# Designing a minibinder against a putative transcriptional regulator from Spirochaetales

Target sequence: MDAENFWHKVKSILSEQGKNQEWLCEQTGIVLGTLRNWIYYKRLPNVDDGIRIVETLGLTMEQFKLWPDIPSEDVINIPVYEQAFSAGRGQELPDSADVIDYVALPSHLKKYRENMCASYVRGDSMEPTLFDNDIILYDKFGYDGTDGIYAINYRGAAFVKRLQRDRDCVHIISDNPKYKEMTEGDESQDFRVIGKVRYVMHKVQG

Starting binder sequence: MRRKYRIYSFRVGGMRTMIIRDENGDVSLMAFGDTPEDLERAIAIVQAAAREGVYRSLAAFADFLARLL

Predicted starting complex, target first:
Amino acid sequence: MDAENFWHKVKSILSEQGKNQEWLCEQTGIVLGTLRNWIYYKRLPNVDDGIRIVETLGLTMEQFKLWPDIPSEDVINIPVYEQAFSAGRGQELPDSADVIDYVALPSHLKKYRENMCASYVRGDSMEPTLFDNDIILYDKFGYDGTDGIYAINYRGAAFVKRLQRDRDCVHIISDNPKYKEMTEGDESQDFRVIGKVRYVMHKVQG
Amino acid sequence: MRRKYRIYSFRVGGMRTMIIRDENGDVSLMAFGDTPEDLERAIAIVQAAAREGVYRSLAAFADFLARLL
């Protein structure tokens, strides 16, 4: 762990706790001027002081290593559609006027924006993997043959399903055992893969 | 006027989870993985974090992830 990341985490944890560097120095016995010098010159404390700092913050070293880096405040907003759209003609879903929400993504994902779509999960067919009102973000590159969760069009309607490649066909799997597995051949006119699910979002308030 | 967000990203191997907080205190949890298997593990993590309420504190979420290792 480099010094910039170490001190960022220390500052972030102090802020979450409503504490400051002066408090940390009082608790650890480190002189405040020494601490500030380490931060300014991007120097790590020695091992003993580093352990004492982390323990004073109330964390194990494992928890400290897992603490997030500098948070991003730059977002892009991605439109959310009621259902997944096919990559071409034949969808029964309405056009772009059916944007029903926006999701904020970290701005470094901007390069994927042109090739990513977002839709709500509806119903329970993918439980316990996906729940009603989860938001899937999927690409538009079709089926690459790997097992995974995909946005598909089946008989003109959009779904999210697990796909599993077999020799001459694709198994279309609802993770909820209440739903029957389907199988479609490579030349099926009823079945189109729109793209692979890359991100899933779950709202926890509101 | 833009809504202001803070996005906290946690990485464990090929799994990534994110806590997205807006200025009103609303929270979203995101799951991403380098592979389909990593994605599904990340999904399970964010769903469990939602049920247990551990997303409300970065310390609680970091502790939760550490217990999974």
């Amino acid at each position: 762990m480099d010094a910039e990341n170490f001190w960022h985490k220390v500052k972030s944890i102090l802020s979450e706790q409503g504490k400051n560097q002066e408090w940390l120095c009082e608790q650890t016995g480190i002189v405040l001027g020494t601490l500030r010098n380490w931060i300014y010159y991007k120097r790590l404390p020695n091992v003993d002081d580093g352990i004492r700092i982390v323990e004073t913050l109330g964390l194990t070293m494992e928890q400290f290593k897992l603490w997030p880096d500098i948070p991003s405040e730059d977002v892009i907003n991605i439109p959310v559609y009621e259902q997944a759209f096919s990559a071409g003609r034949g969808q029964e879903l309405p056009d772009s006027a059916d944007v029903i929400d926006y999701v904020a993504l970290p701005s470094h994902l901007k390069k994927y924006r042109e090739n990513m779509c977002a839709s709500y999960v509806r119903g329970d067919s993918m439980e316990p993997t996906l729940f009603d009102n989860d938001i899937i973000l999927y690409d538009k590159f079709g089926y690459d043959g790997t097992d995974g969760i995909y946005a598909i069009n089946y008989r003109g309607a959009a779904f999210v399903k697990r796909l599993q490649r077999d020799r001459d066909c694709v198994h279309i799997i609802s993770d909820n055992p209440k739903y029957k597995e389907m199988t479609e051949g490579d030349e099926s006119q009823d079945f189109r893969v729109i793209g692979k699910v890359r991100y899933v979002m779950h709202k926890v308030q509101g | 006027m833009r809504r202001k967000y803070r996005i906290y990203s946690f990485r464990v191997g090929g799994m990534r989870t994110m806590i997205i907080r807006d200025e009103n205190g609303d929270v979203s949890l995101m799951a991403f993985g380098d592979t389909p298997e990593d994605l599904e593990r990340a999904i399970a993590i964010v769903q469990a974090a939602a049920r247990e309420g551990v997303y409300r504190s970065l310390a609680a979420f970091a502790d939760f992830l550490a217990r999974l290792l």

All structures and binding outcomes here are computed predictions, not measurements.

## Round 1: positions 28 and 50

Swapping binder Ser28 to Glu and Ala50 to Tyr makes predicted affinity fall sharply. Position 28, on strand 3, trades contact with target Met201 for a salt bridge to Lys203, while Tyr50 on helix 1 hydrogen-bonds to target Val204. However, binder Val27 loses its backbone bond to that valine, so weaker strand pairing may outweigh the gains. The starting design remains the parent, the best so far.

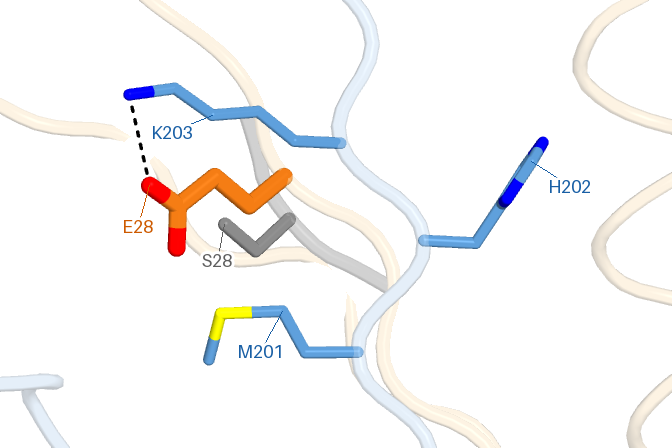
Ser28 to Glu, with the old side chain gray, the new one orange, and target Met201, His202 and Lys203 blue. In every panel, a dashed line is a polar contact in that particular model; the description keeps to bonds found in a majority of the models.

## Round 2: positions 43 and 55

With Ile43 to Val and Tyr55 to Gln, the design scores below the parent. Position 43 on helix 1 still touches target Val200, and loop position 55 still touches target Val204. The smaller replacements may cover these nonpolar side chains less well.

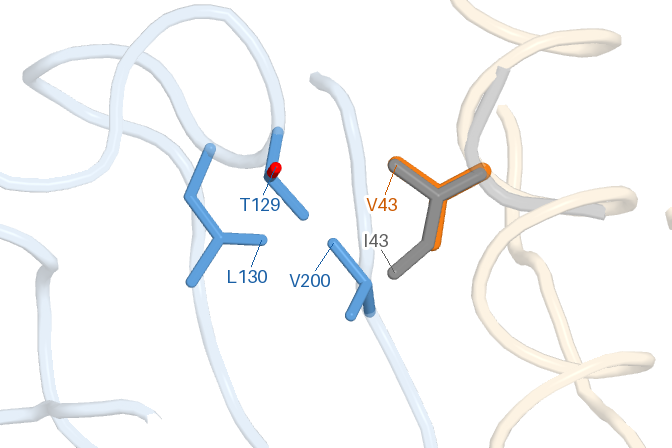
Ile43 to Val beside target Thr129, Leu130 and Val200.

## Round 3: positions 7, 9 and 31

Ile7 to Val, Ser9 to Ala and Ala31 to Val together decrease predicted affinity. On strand 1, Val7 keeps its backbone bond to target Ser72 but no longer reaches Val75. That loss may matter, although Ala9 gains a backbone bond to target Asp69 and Val31 adds packing against target Val200.

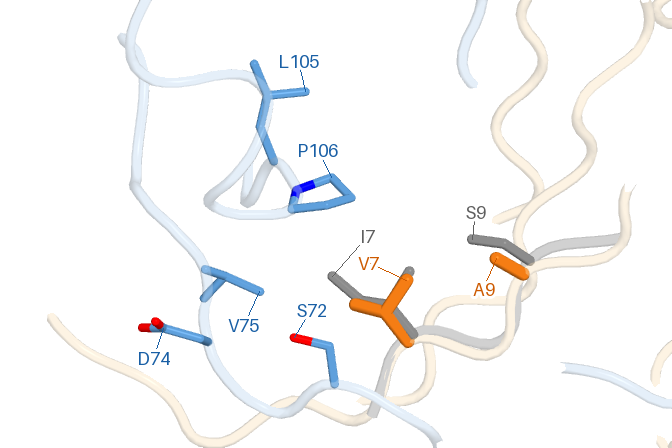
Ile7 to Val and Ser9 to Ala, with target Ser72, Val75 and Pro106.

## Round 4: positions 18 and 30

The design with Met18 to Asp and Met30 to Leu is predicted to bind better and becomes the parent. Asp18 on strand 2 largely withdraws from target Pro106. Leu30 on strand 3 picks up that proline while retaining target Leu105, Tyr199 and Met201. Elsewhere, binder Ile43 reaches target Leu130, and binder Gln47 hydrogen-bonds to target Asp134. This round alone cannot credit either swap.

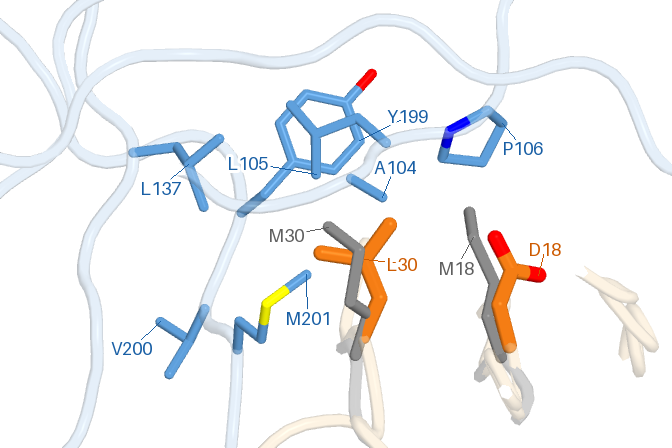
Met30 to Leu and Met18 to Asp, with target Leu105, Pro106, Tyr199 and Met201.

## Round 5: positions 29, 31 and 43

After Leu29 to His, Ala31 to Leu and Ile43 to Leu, predicted affinity falls steeply. Positions 29 and 31 lose their backbone bonds to target His202 and Val200. Binder Ser28 and Leu30 now pair with target Val204 and His202, suggesting that strand 3 has slipped by one residue into a less favorable register.

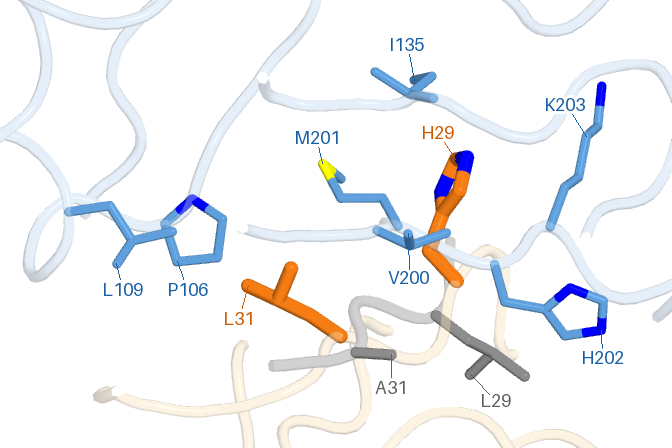
Leu29 to His and Ala31 to Leu, with target Pro106, Val200, Met201 and His202.

## Round 6: positions 8, 39 and 65

Combining Tyr8 to Ile, Leu39 to Met and Leu65 to Arg scores far below the parent. Ile8 loses target Pro71, Met39 on helix 1 loses target Val197, and position 65 stays peripheral. Reduced nonpolar contact is a plausible cause.

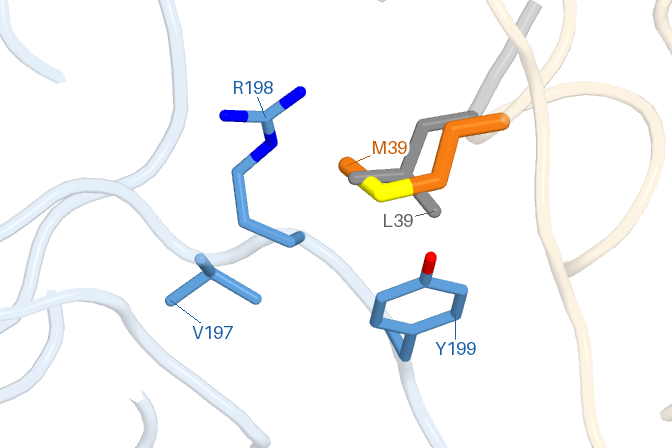
Leu39 to Met beside target Val197, Arg198 and Tyr199.

## Round 7: positions 40 and 59

Glu40 to Asp and Ala59 to Arg leave predicted affinity about level, so neither is kept. The shorter acid gives up target Ile149 but preserves the salt bridge to Arg162. On helix 2, position 59 moves its backbone bond from target Gln63 to Glu16 and lies against target Leu59 and Trp67, with no net benefit.

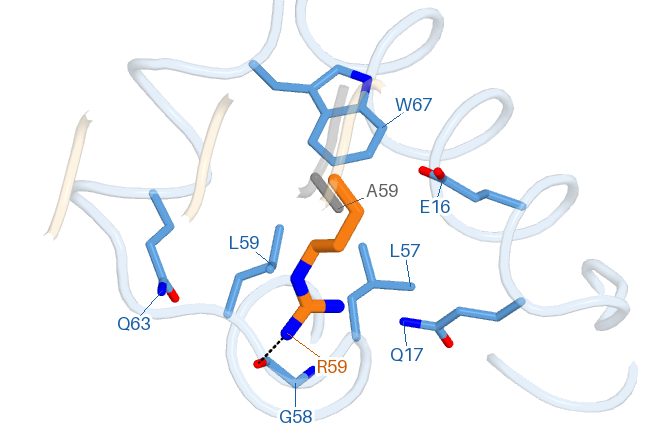
Ala59 to Arg among target Glu16, Leu59, Gln63 and Trp67.

## Round 8: positions 39, 46 and 66

With Leu39 to Gln, Val46 to Trp and Ala66 to Tyr, the design is predicted to bind much worse. Polar Gln39 nearly leaves target Val197 and Arg198, and position 66 shifts from target Glu62 to Leu66. Trp46 presses against target Val200 and His202, while binder Ala31 loses its backbone bond to that valine. The bulky indole may crowd the paired strands.

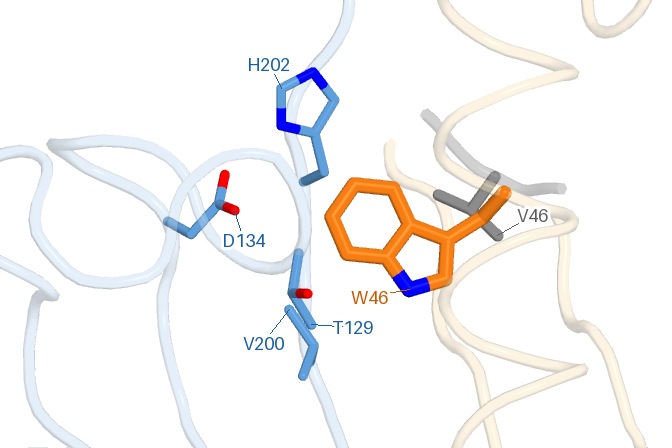
Val46 to Trp near target Thr129, Asp134, Val200 and His202.

## Round 9: positions 8, 9 and 16

The variant carrying Tyr8 to Glu, Ser9 to Ala and Arg16 to Ile roughly ties with the parent, which stays. Glu8 still rests on target Pro68 and Pro71, so a ring seems unnecessary there, and Ala9 remains marginal. Position 16 loses its hydrogen bond to target His108, but binder Asp18 gains one, perhaps compensating.

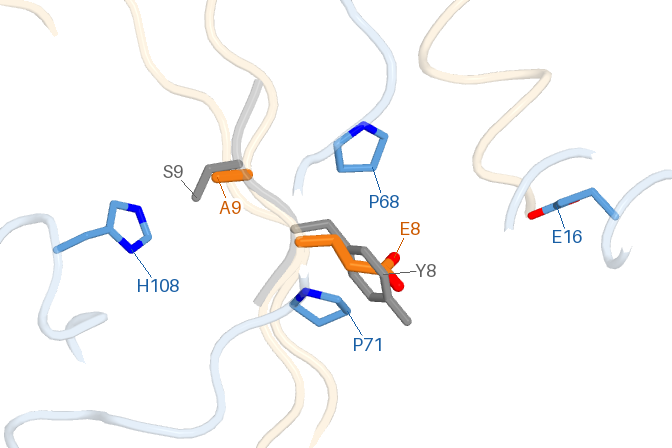
Tyr8 to Glu and Ser9 to Ala, with target Pro68, Pro71 and His108.

## Round 10: positions 39 and 43

Leu39 to Ile and Ile43 to Phe bring a large decrease in predicted affinity. Ile39 only grazes target Val197 and Arg198, which leucine covered. Phe43 adds contact with target Ile149, Val197 and Tyr199, yet touching more need not mean fitting better. The ring may be too large, or β-branched isoleucine may suit position 39 poorly.

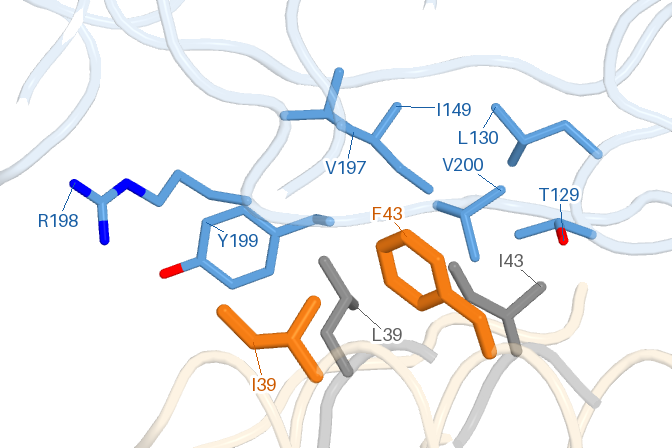
Ile43 to Phe and Leu39 to Ile, with target Leu130, Ile149, Val197 and Arg198.

## Round 11: positions 30 and 43

Pairing Leu30 to Ile with Ile43 to Met scores below the parent. Ile30 loses target Leu105 and Tyr199, while Met43 extends to target Thr129 and Ile149. The bond from binder Gln47 to target Asp134 also disappears. Both swaps stay hydrophobic, which points to shape as the problem.

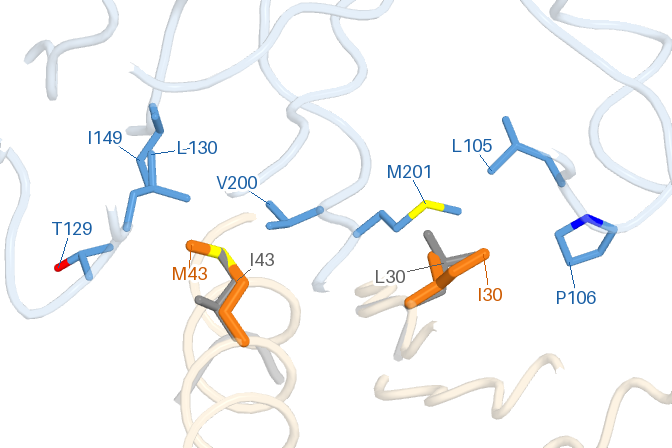
Leu30 to Ile and Ile43 to Met, with target Leu105, Pro106, Ile149 and Val200.

## Round 12: positions 9, 30 and 36

After Ser9 to Thr, Leu30 to Met and Pro36 to Ser, predicted affinity is essentially unchanged, and the parent stays. Two formerly marginal positions gain hydrogen bonds: Thr9 to the backbone of target Asp69, and Ser36 to target Asp147 and Lys196. Met30 loses target Pro106 and Met201. These changes could cancel, or each could matter little.

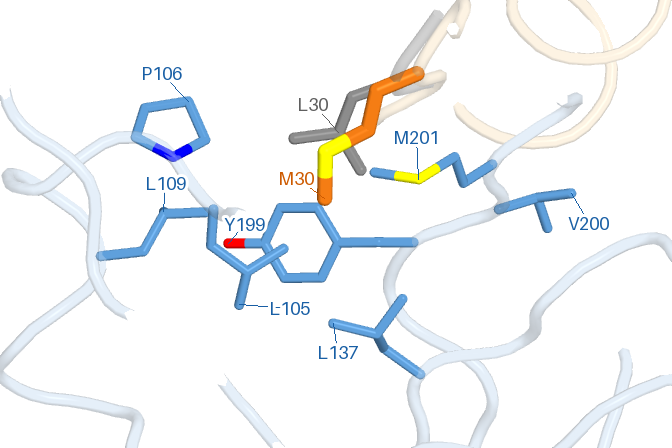
Leu30 to Met among target Leu105, Pro106, Tyr199 and Met201.

## Round 13: positions 8 and 10

Swapping Tyr8 to Leu and Phe10 to His makes predicted affinity fall sharply. Leu8 still meets target Pro68 and Pro71, but the more polar His10 leaves that first proline. Since position 8 accepted glutamate in round 9, losing phenylalanine's contact is the likelier cause, though it is not isolated.

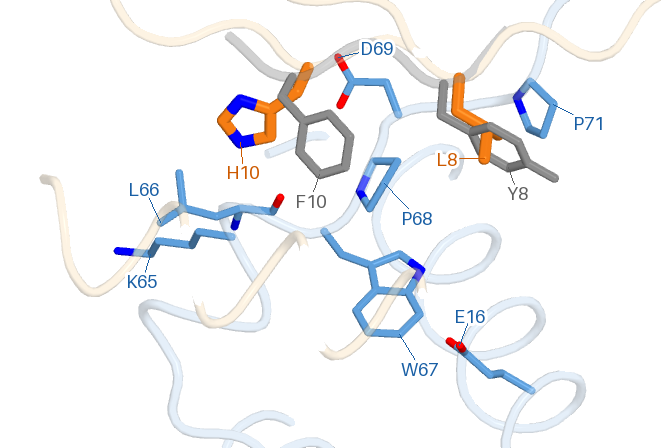
Tyr8 to Leu and Phe10 to His, with target Leu66, Trp67, Pro68 and Pro71.

## Round 14: positions 10, 30 and 58

A design with Phe10 to Leu, Leu30 to Phe and Leu58 to Glu is predicted to bind far worse. Leu10 retains target Pro68, while Phe30 loses target Pro106. Glu58 on helix 2 hydrogen-bonds to target Ser12 but gives up Glu16 and Trp67. An acid probably sits poorly in a largely nonpolar site beside another glutamate.

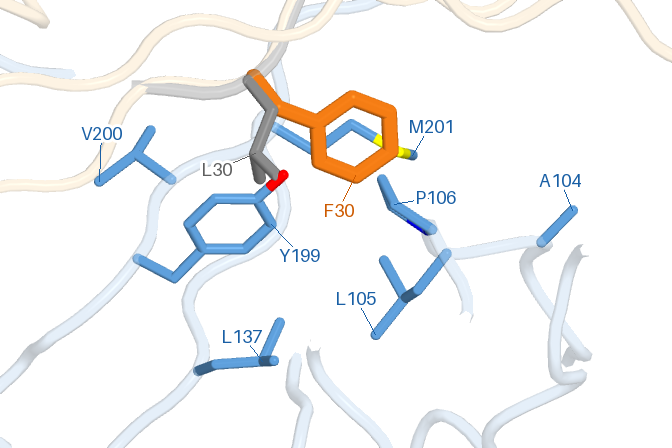
Leu30 to Phe with target Leu105, Pro106, Tyr199 and Met201.

## Round 15: positions 27 and 30

Val27 to Phe and Leu30 to His score about level with the parent and are not carried forward. Phe27 loses packing against target Val204 but preserves the backbone bond. His30 trades target Leu105 and Pro106 for a hydrogen bond to Tyr199. Strand 3 seems to tolerate some side-chain changes when its pairing holds.

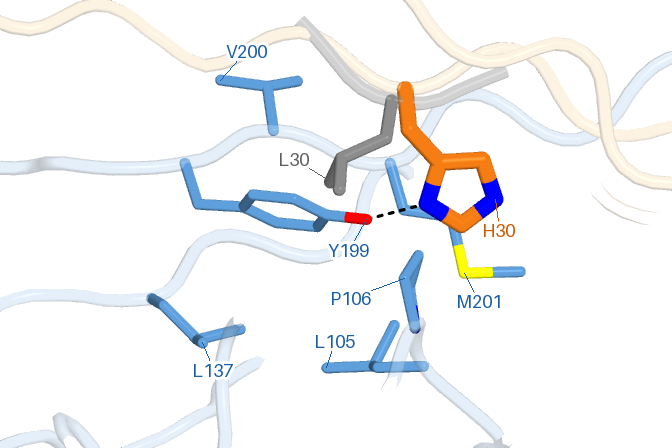
Leu30 to His near target Pro106, Tyr199 and Met201.

## Round 16: positions 9 and 36

Ser9 to Thr and Pro36 to Ser leave predicted affinity about the same, so the parent stays. Their hydrogen bonds to target Asp69, Asp147 and Lys196 return, perhaps merely replacing bonds to water. Round 12 differs only by Met30, so methionine and leucine look interchangeable here. That hints that Asp18 contributed to the gain in round 4, though the contacts do not show how.

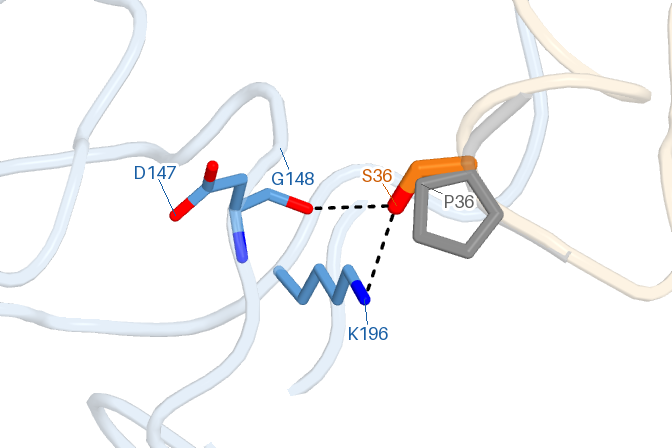
Pro36 to Ser beside target Asp147, Gly148 and Lys196.

## Round 17: positions 39, 62 and 69

With Leu39 to Phe, Ala62 to Val and Leu69 to Gln, predicted affinity rises, and all three swaps are kept. Phe39 retains target Val197 and Arg198 and adds Tyr199 and Val200. Val62 on helix 2 extends from target Gln63 to Leu66 and Trp67. Terminal Gln69 leaves target Leu66 and hydrogen-bonds to Glu62. Fuller nonpolar packing by both helices may explain the gain, but no swap is tested alone.

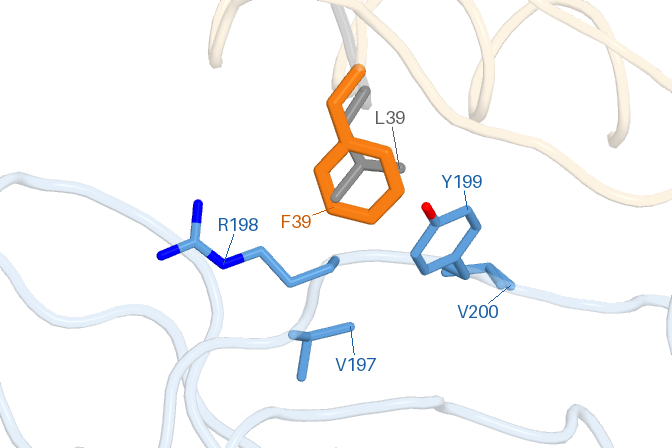
Leu39 to Phe with target Val197, Arg198, Tyr199 and Val200.

## What the target wants from a binder

The best design comes from round 17 and scores far above the start, carrying Asp18, Leu30, Phe39, Val62 and Gln69.

Final binder sequence: MRRKYRIYSFRVGGMRTDIIRDENGDVSLLAFGDTPEDFERAIAIVQAAAREGVYRSLAAFVDFLARLQ

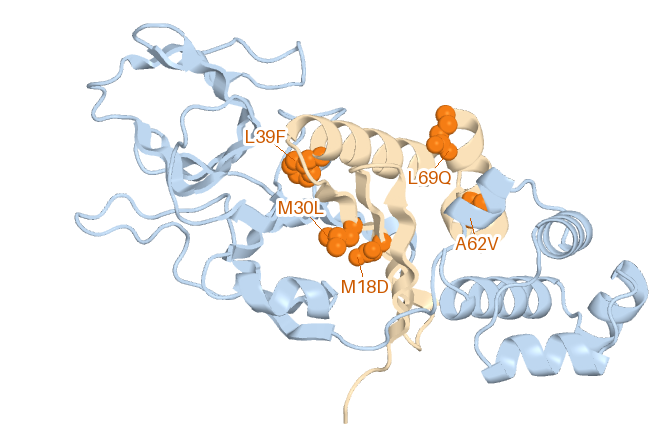
The final complex, with the target pale blue, the binder pale orange and side chains changed from the start as orange spheres.

The predictions favor a binder strand held in register, with Val27, Leu29 and Ala31 making backbone bonds to target Val204, His202 and Val200, respectively. Every variant that breaks one of these is predicted to bind much worse. Binder position 30 is more permissive, accepting leucine, methionine or histidine, although isoleucine and phenylalanine appear in losing designs.

On helix 1, the predictions favor Phe39 across the target stretch from Val197 to Val200, medium-sized Ile43 against target Val200, and an acid at position 40 facing target Arg162. Around target Trp67 and Pro68, they favor nonpolar binder residues: Phe10, Leu58 and Val62. Binder Ile7 is also retained, against target Ser72 and Pro106.

The predictions discourage replacing binder Ile43 or Phe10, adding bulk at 31 or 46, putting an acid at 58, and using methionine, glutamine or isoleucine at 39. Because these swaps come in combinations, each warning is an inference. Extra hydrogen bonds from binder positions 9 and 36 bring no clear predicted gain.